# Nanobody design review: a DUF6508 protein

A loop phenylalanine, ringed by the nanobody's side chains, marks the site on this target, a DUF6508 domain-containing protein from Peptoniphilus. All structures and binding effects here are computed, not observed.

Target: MYESLTKYLDVFKEDGYGRWIIDEKEVHFPYVNYDEAVRNFLGDVMAFVDAHEEMDLKRYSLILEDLGIEMSTEAMAEADPEVLDGQAVMALIVASMRGERFCDGFLLRLLNEGCVVKWLKRLKEIDGNERASNRRTI

Starting nanobody, numbered sequentially along the chain: EVQLQESGGGLVQAGGSLRLSCAASGSLFRFSQMGWYRQAPGKQREVVAVITLDGTELYVDSVKGRFTISRDNAKNTVYLQMNSLKPEDTAVYYCNVRPAGNKGYGEWGKGTLVTVSS

That residue, target Phe29, meets the binder's framework and CDR3 loop, while CDR2 covers target Trp20, Pro30 and Arg109. Mutations are always in the binder, and each mutant is built on and compared with the reference, the best design so far.

## CDR2 and the Phe29 face

The first mutant changes valine 50 to isoleucine and aspartate 54 to asparagine, where CDR2 rests on target Pro30 and Arg109, respectively. The predicted hold is far looser. No reliable pose emerges; crowding or the lost charge could be responsible.

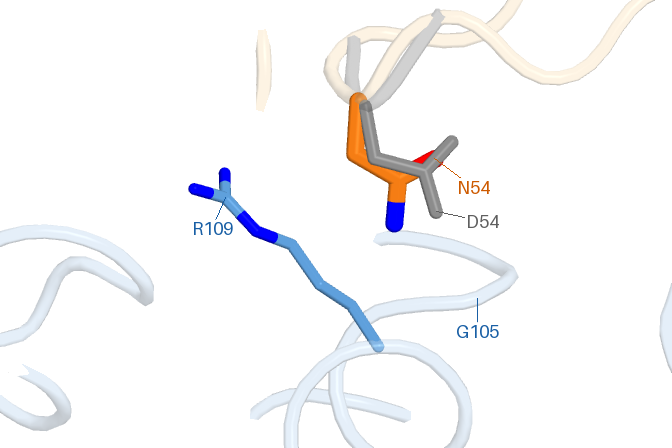
Aspartate 54 to asparagine, overlaid on the reference pose near target Gly105 and Arg109, with the old side chain gray, the new orange and the target blue. In every panel, a dashed line is a polar contact in that particular model; some don't hold up in repeat predictions, and the text doesn't count them.

In CDR3, Lys103 touches target Glu100 through Phe102 and forms a salt bridge with target Asp104, while Gly104 grazes target Phe29. With lysine 103 to glutamate and glycine 104 to aspartate applied, predicted binding is enhanced, and this becomes the reference. Glu103 has no stable contact, and the new aspartate still only grazes. The pose shifts, however: binder Ser32 and Gln33 gain hydrogen bonds to target Asp104, which may outweigh the CDR3 and framework contacts lost.

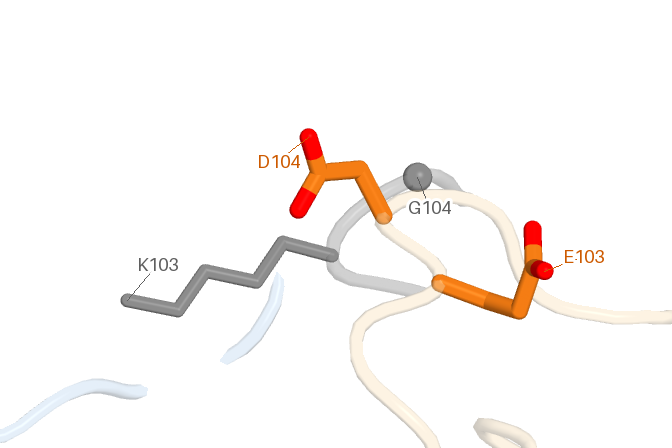
Lysine 103 to glutamate and glycine 104 to aspartate, with the old binder overlaid on the new pose.

Binder Gln33 and Arg98 both touch target Phe29 and Asp104, the arginine through a salt bridge to the latter. With glutamine 33 to arginine and arginine 98 to phenylalanine in place, modelled engagement is far worse than the reference's. The pose is uncertain, perhaps because the polar contacts around target Asp104 are disrupted.

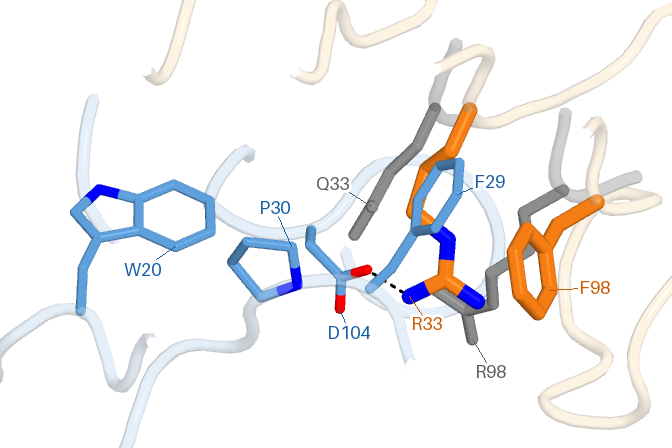
Glutamine 33 to arginine and arginine 98 to phenylalanine, near target Phe29, Pro30 and Asp104.

Threonine 56 to glutamine and tyrosine 105 to aspartate replace residues that only brush the target, the first at Trp20 and Arg109, the second at Phe29. Against the reference, this mutant loses heavily on predicted affinity. It has no dependable pose, which such light contacts do not explain.

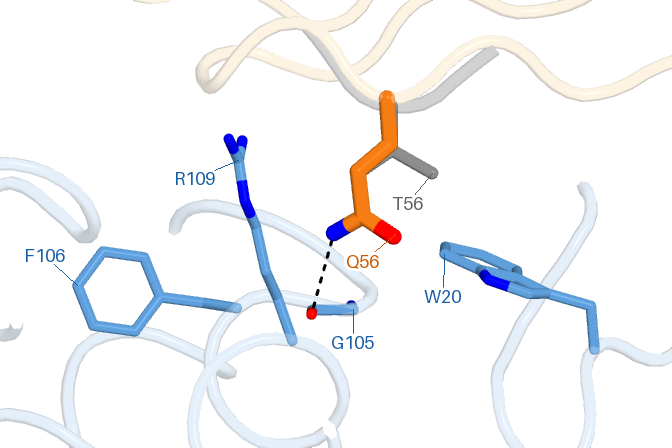
Threonine 56 to glutamine, near target Trp20 and Arg109.

Threonine 56 to proline comes with aspartate 104 to glycine, at positions skimming target Trp20, Arg109 and Phe29. The computed hold is far looser. The pose is unresolved; proline may distort CDR2, or glycine may make CDR3 too flexible.

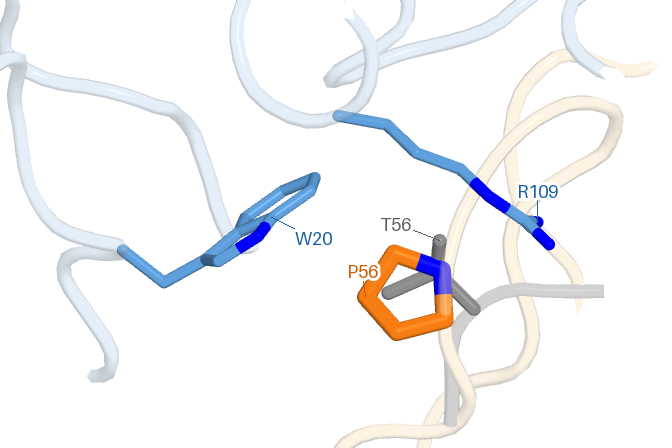
Threonine 56 to proline, overlaid on the reference pose near target Trp20 and Arg109.

## Around target Trp20, Phe102 and Cys103

Binder Thr52 lies against target Trp20, and binder Ala100 against target Phe102. With threonine 52 to lysine and alanine 100 to leucine applied, binding is expected to be greatly reduced. The binder cannot be placed with confidence, and either longer side chain may lack room.

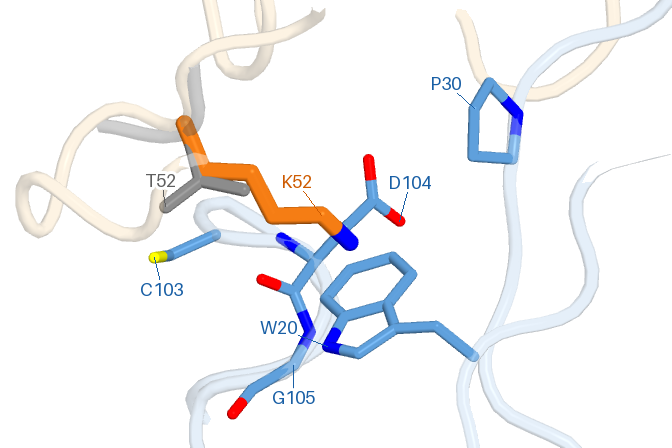
Threonine 52 to lysine, overlaid on the reference pose near target Trp20 and Pro30.

Binder Leu53 contacts target Phe102 and Cys103, while binder Asp104 skims target Phe29. With leucine 53 to isoleucine and aspartate 104 to serine in place, predicted engagement is far worse. No clear pose results. Branching near the backbone may fit poorly at 53, or the aspartate may support CDR3 indirectly.

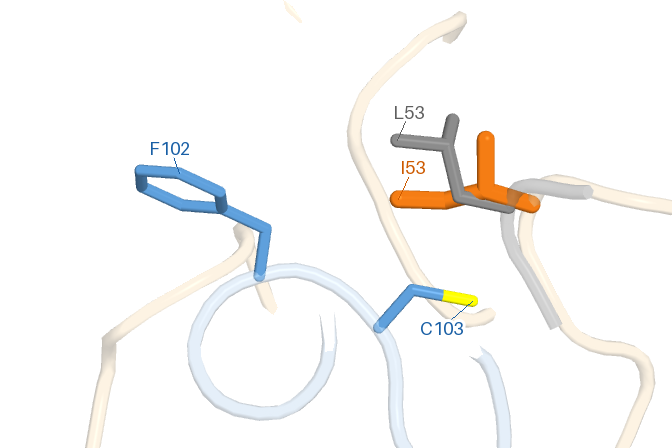
Leucine 53 to isoleucine, near target Phe102 and Cys103.

Arginine 30 to glycine removes a faint CDR1 contact with target Phe102, and alanine 100 to leucine enlarges a side chain resting on that ring. The mutant loses badly on computed affinity. Leu100 keeps the contact and Gly30 makes none, but binder Gly101 loses its backbone hydrogen bond to target Arg101, suggesting a displaced CDR3.

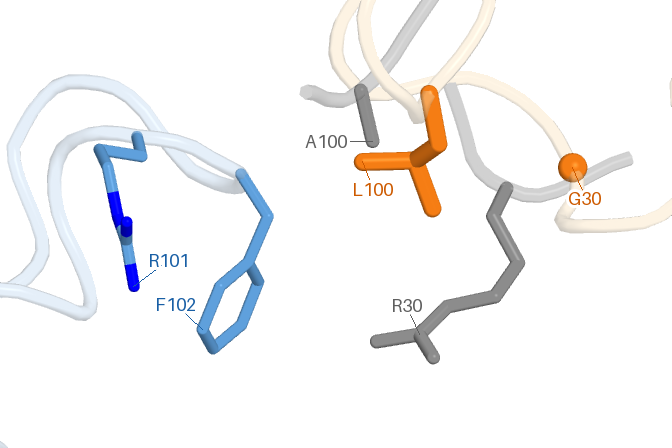
Alanine 100 to leucine and arginine 30 to glycine, near target Arg101 and Phe102.

Leucine 53 to valine and alanine 100 to serine both alter residues touching target Phe102. The modelled hold is far looser. Ser100 still meets the ring, but Val53 reaches only target Cys103, and binder Ser32 and Gln33 lose hydrogen bonds. Poorer nonpolar packing may unsettle the neighboring CDR1.

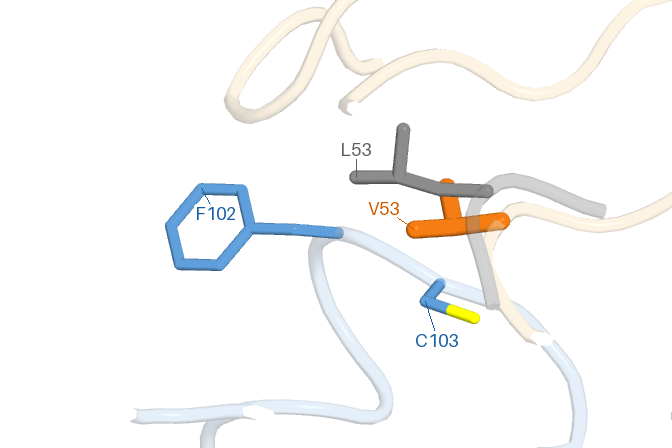
Leucine 53 to valine, near target Phe102 and Cys103.

## Target Arg109 and the interface rim

Binder Thr52 touches target Trp20, while binder Asp54 now forms a salt bridge with target Arg109 and a hydrogen bond with target Thr73. With threonine 52 to valine and aspartate 54 to tyrosine applied, predicted binding is reduced. Val52 keeps its contact, and Tyr54 leans on target Phe106 and Arg109, probably too little to repay the lost polar bonds.

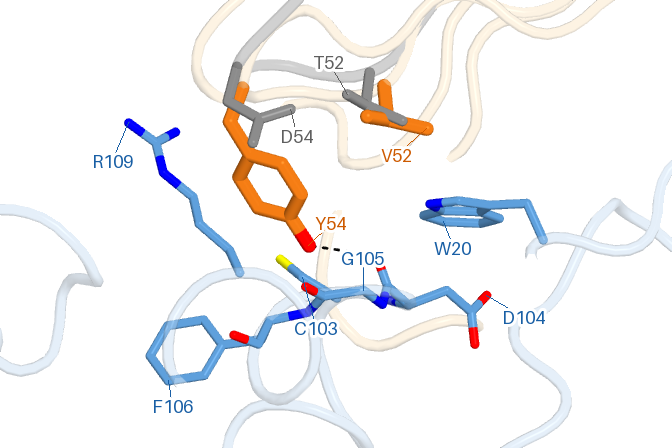
Aspartate 54 to tyrosine and threonine 52 to valine near target Trp20, Phe106 and Arg109, with the old binder overlaid on the new pose.

Binder Arg30 and Gly55 graze target Phe102 and Arg109, respectively. With arginine 30 to glycine and glycine 55 to alanine in place, modelled engagement is better, and both carry forward. Neither adds a contact, but binder Tyr37 and Trp108 settle onto target Phe29. Alanine may stiffen CDR2. Gly30 is tolerated here, which points to Leu100 in their earlier pairing.

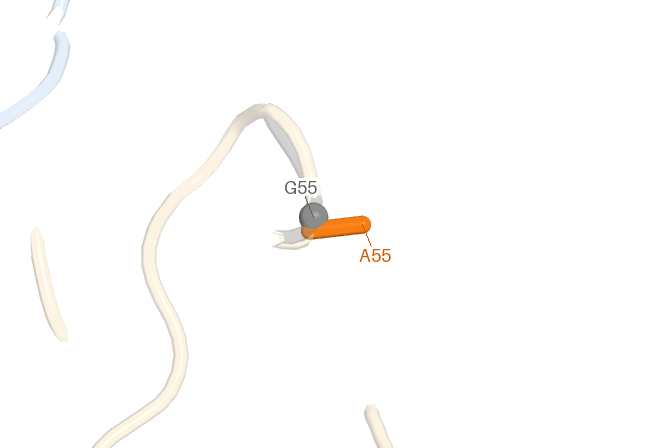
Glycine 55 to alanine, with no target residue close enough to draw.

Phenylalanine 29 to serine replaces a binder residue with no stable contact, and tyrosine 105 to arginine replaces one now resting on target Phe29. This mutant wins on predicted affinity and becomes the reference. Neither new residue holds the target steadily. Binder Leu58 gains contact with target Pro30, and at target Asp104 a backbone hydrogen bond from binder Gly101 replaces the salt bridge from binder Arg98. The benefit appears indirect.

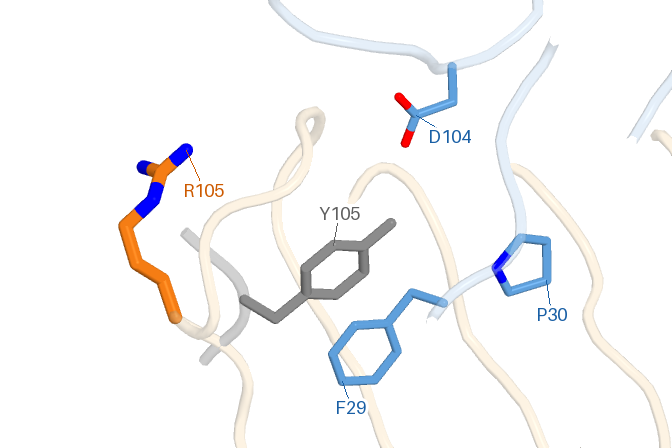
Tyrosine 105 to arginine, near target Phe29, Pro30 and Asp104.

Aspartate 54 to arginine reverses the charge paired with target Arg109, while alanine 55 to aspartate changes a residue grazing it. The computed hold is far looser. Arg54 pairs with target Glu74 instead, Asp55 finds no steady partner, and binder Thr56 loses its hydrogen bond to target Arg109. An acid one position along apparently cannot substitute.

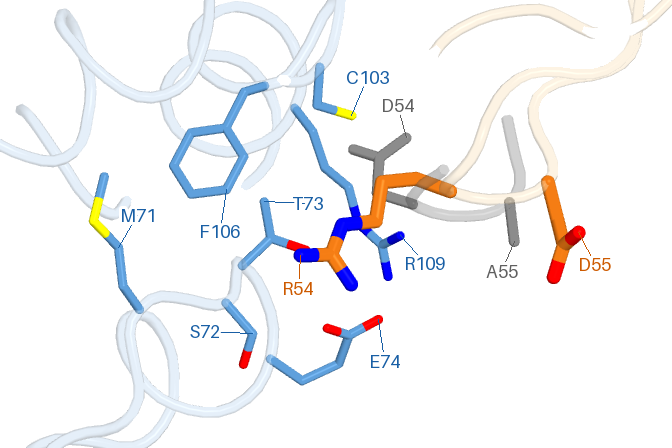
Aspartate 54 to arginine and alanine 55 to aspartate, near target Glu74 and Arg109.

## The CDR2 face and CDR3 contacts

Binder Val50 and Leu58 cover target Pro30, and Leu58 also meets target Trp20. With valine 50 to leucine and leucine 58 to proline applied, expected binding is greatly reduced. No trustworthy pose remains; proline may break the strand's hydrogen bonding, or leucine may crowd the patch.

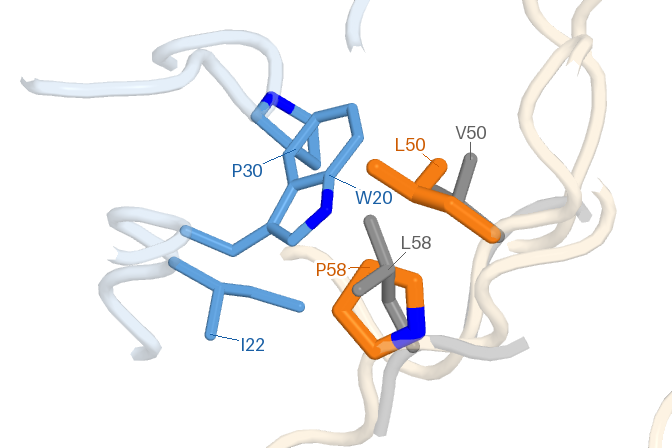
Leucine 58 to proline and valine 50 to leucine, overlaid on the reference pose near target Trp20, Ile22 and Pro30.

Binder Leu58 spans target Trp20 and Pro30, and binder Ala100 now nestles against target Arg101, Phe102 and Cys103. With leucine 58 to glutamate and alanine 100 to glycine in place, predicted engagement is far worse. Glu58 retains only target Trp20, and Gly100 makes glancing contacts, so lost packing at either position is the likely cost.

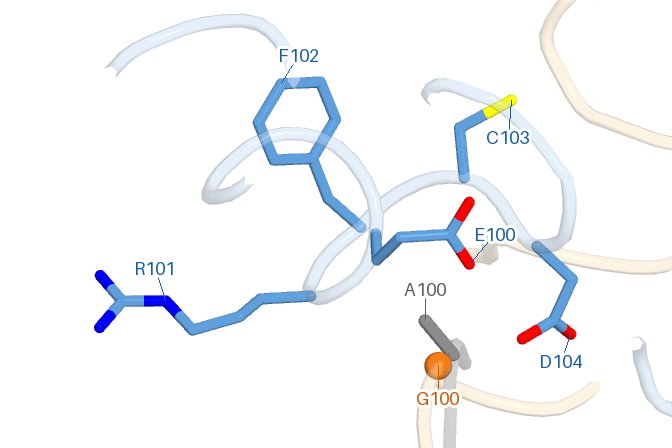
Alanine 100 to glycine, near target Arg101, Phe102 and Cys103.

Aspartate 54 to tryptophan replaces the acidic partner of target Arg109, and arginine 98 to methionine alters a contact with target Phe29. Against the reference, the mutant loses on modelled affinity. Met98 keeps its contact and Trp54 packs broadly, including on target Thr73 and Phe106. Yet the salt bridge disappears, the pose shifts, and binder Ser32 and Gln33 release target Asp104, probably outweighing the added packing.

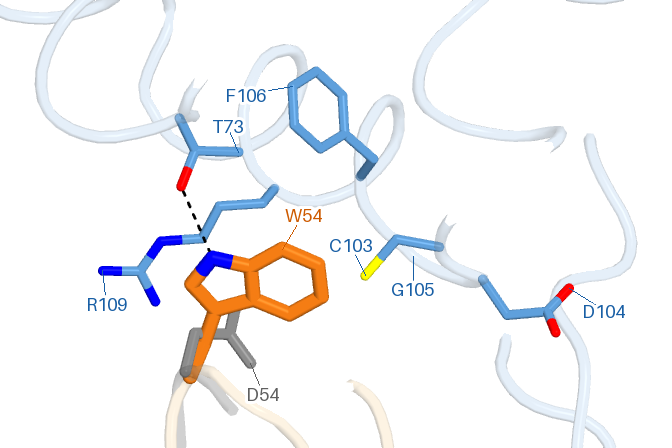
Aspartate 54 to tryptophan near target Thr73, Phe106 and Arg109, with the old binder overlaid on the new pose.

## The whole interface

The best design, predicted to bind far better than the start, combines phenylalanine 29 to serine, arginine 30 to glycine, glycine 55 to alanine, lysine 103 to glutamate, glycine 104 to aspartate and tyrosine 105 to arginine.

Final nanobody: EVQLQESGGGLVQAGGSLRLSCAASGSLSGFSQMGWYRQAPGKQREVVAVITLDATELYVDSVKGRFTISRDNAKNTVYLQMNSLKPEDTAVYYCNVRPAGNEDRGEWGKGTLVTVSS

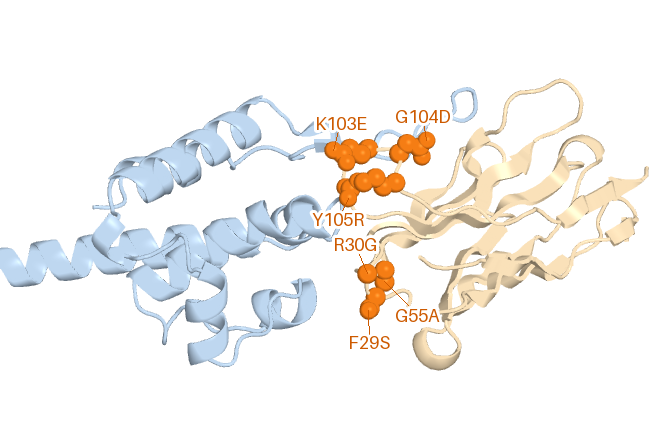
The final complex, with the target pale blue, the binder pale orange and mutated side chains as orange spheres.

Because mutations come in pairs, single-position preferences remain inferences. The predictions favor a binder with aspartate at 54 facing target Arg109, and with Ser32, Gln33 and the Gly101 backbone hydrogen-bonding to target Asp104. They favor binder Tyr37, Arg98 and Trp108 around target Phe29, and binder Val50, Thr52 and Leu58 over target Trp20 and Pro30. Beside target Phe102 and Cys103, they prefer leucine at 53 and a small nonpolar alanine at 100.

The predicted gains come from residues that end up at the rim or out of contact. The predictions argue against prolines in CDR2, resizing the snug nonpolar contacts, and trading the acid at 54 for a neutral, aromatic or positive side chain.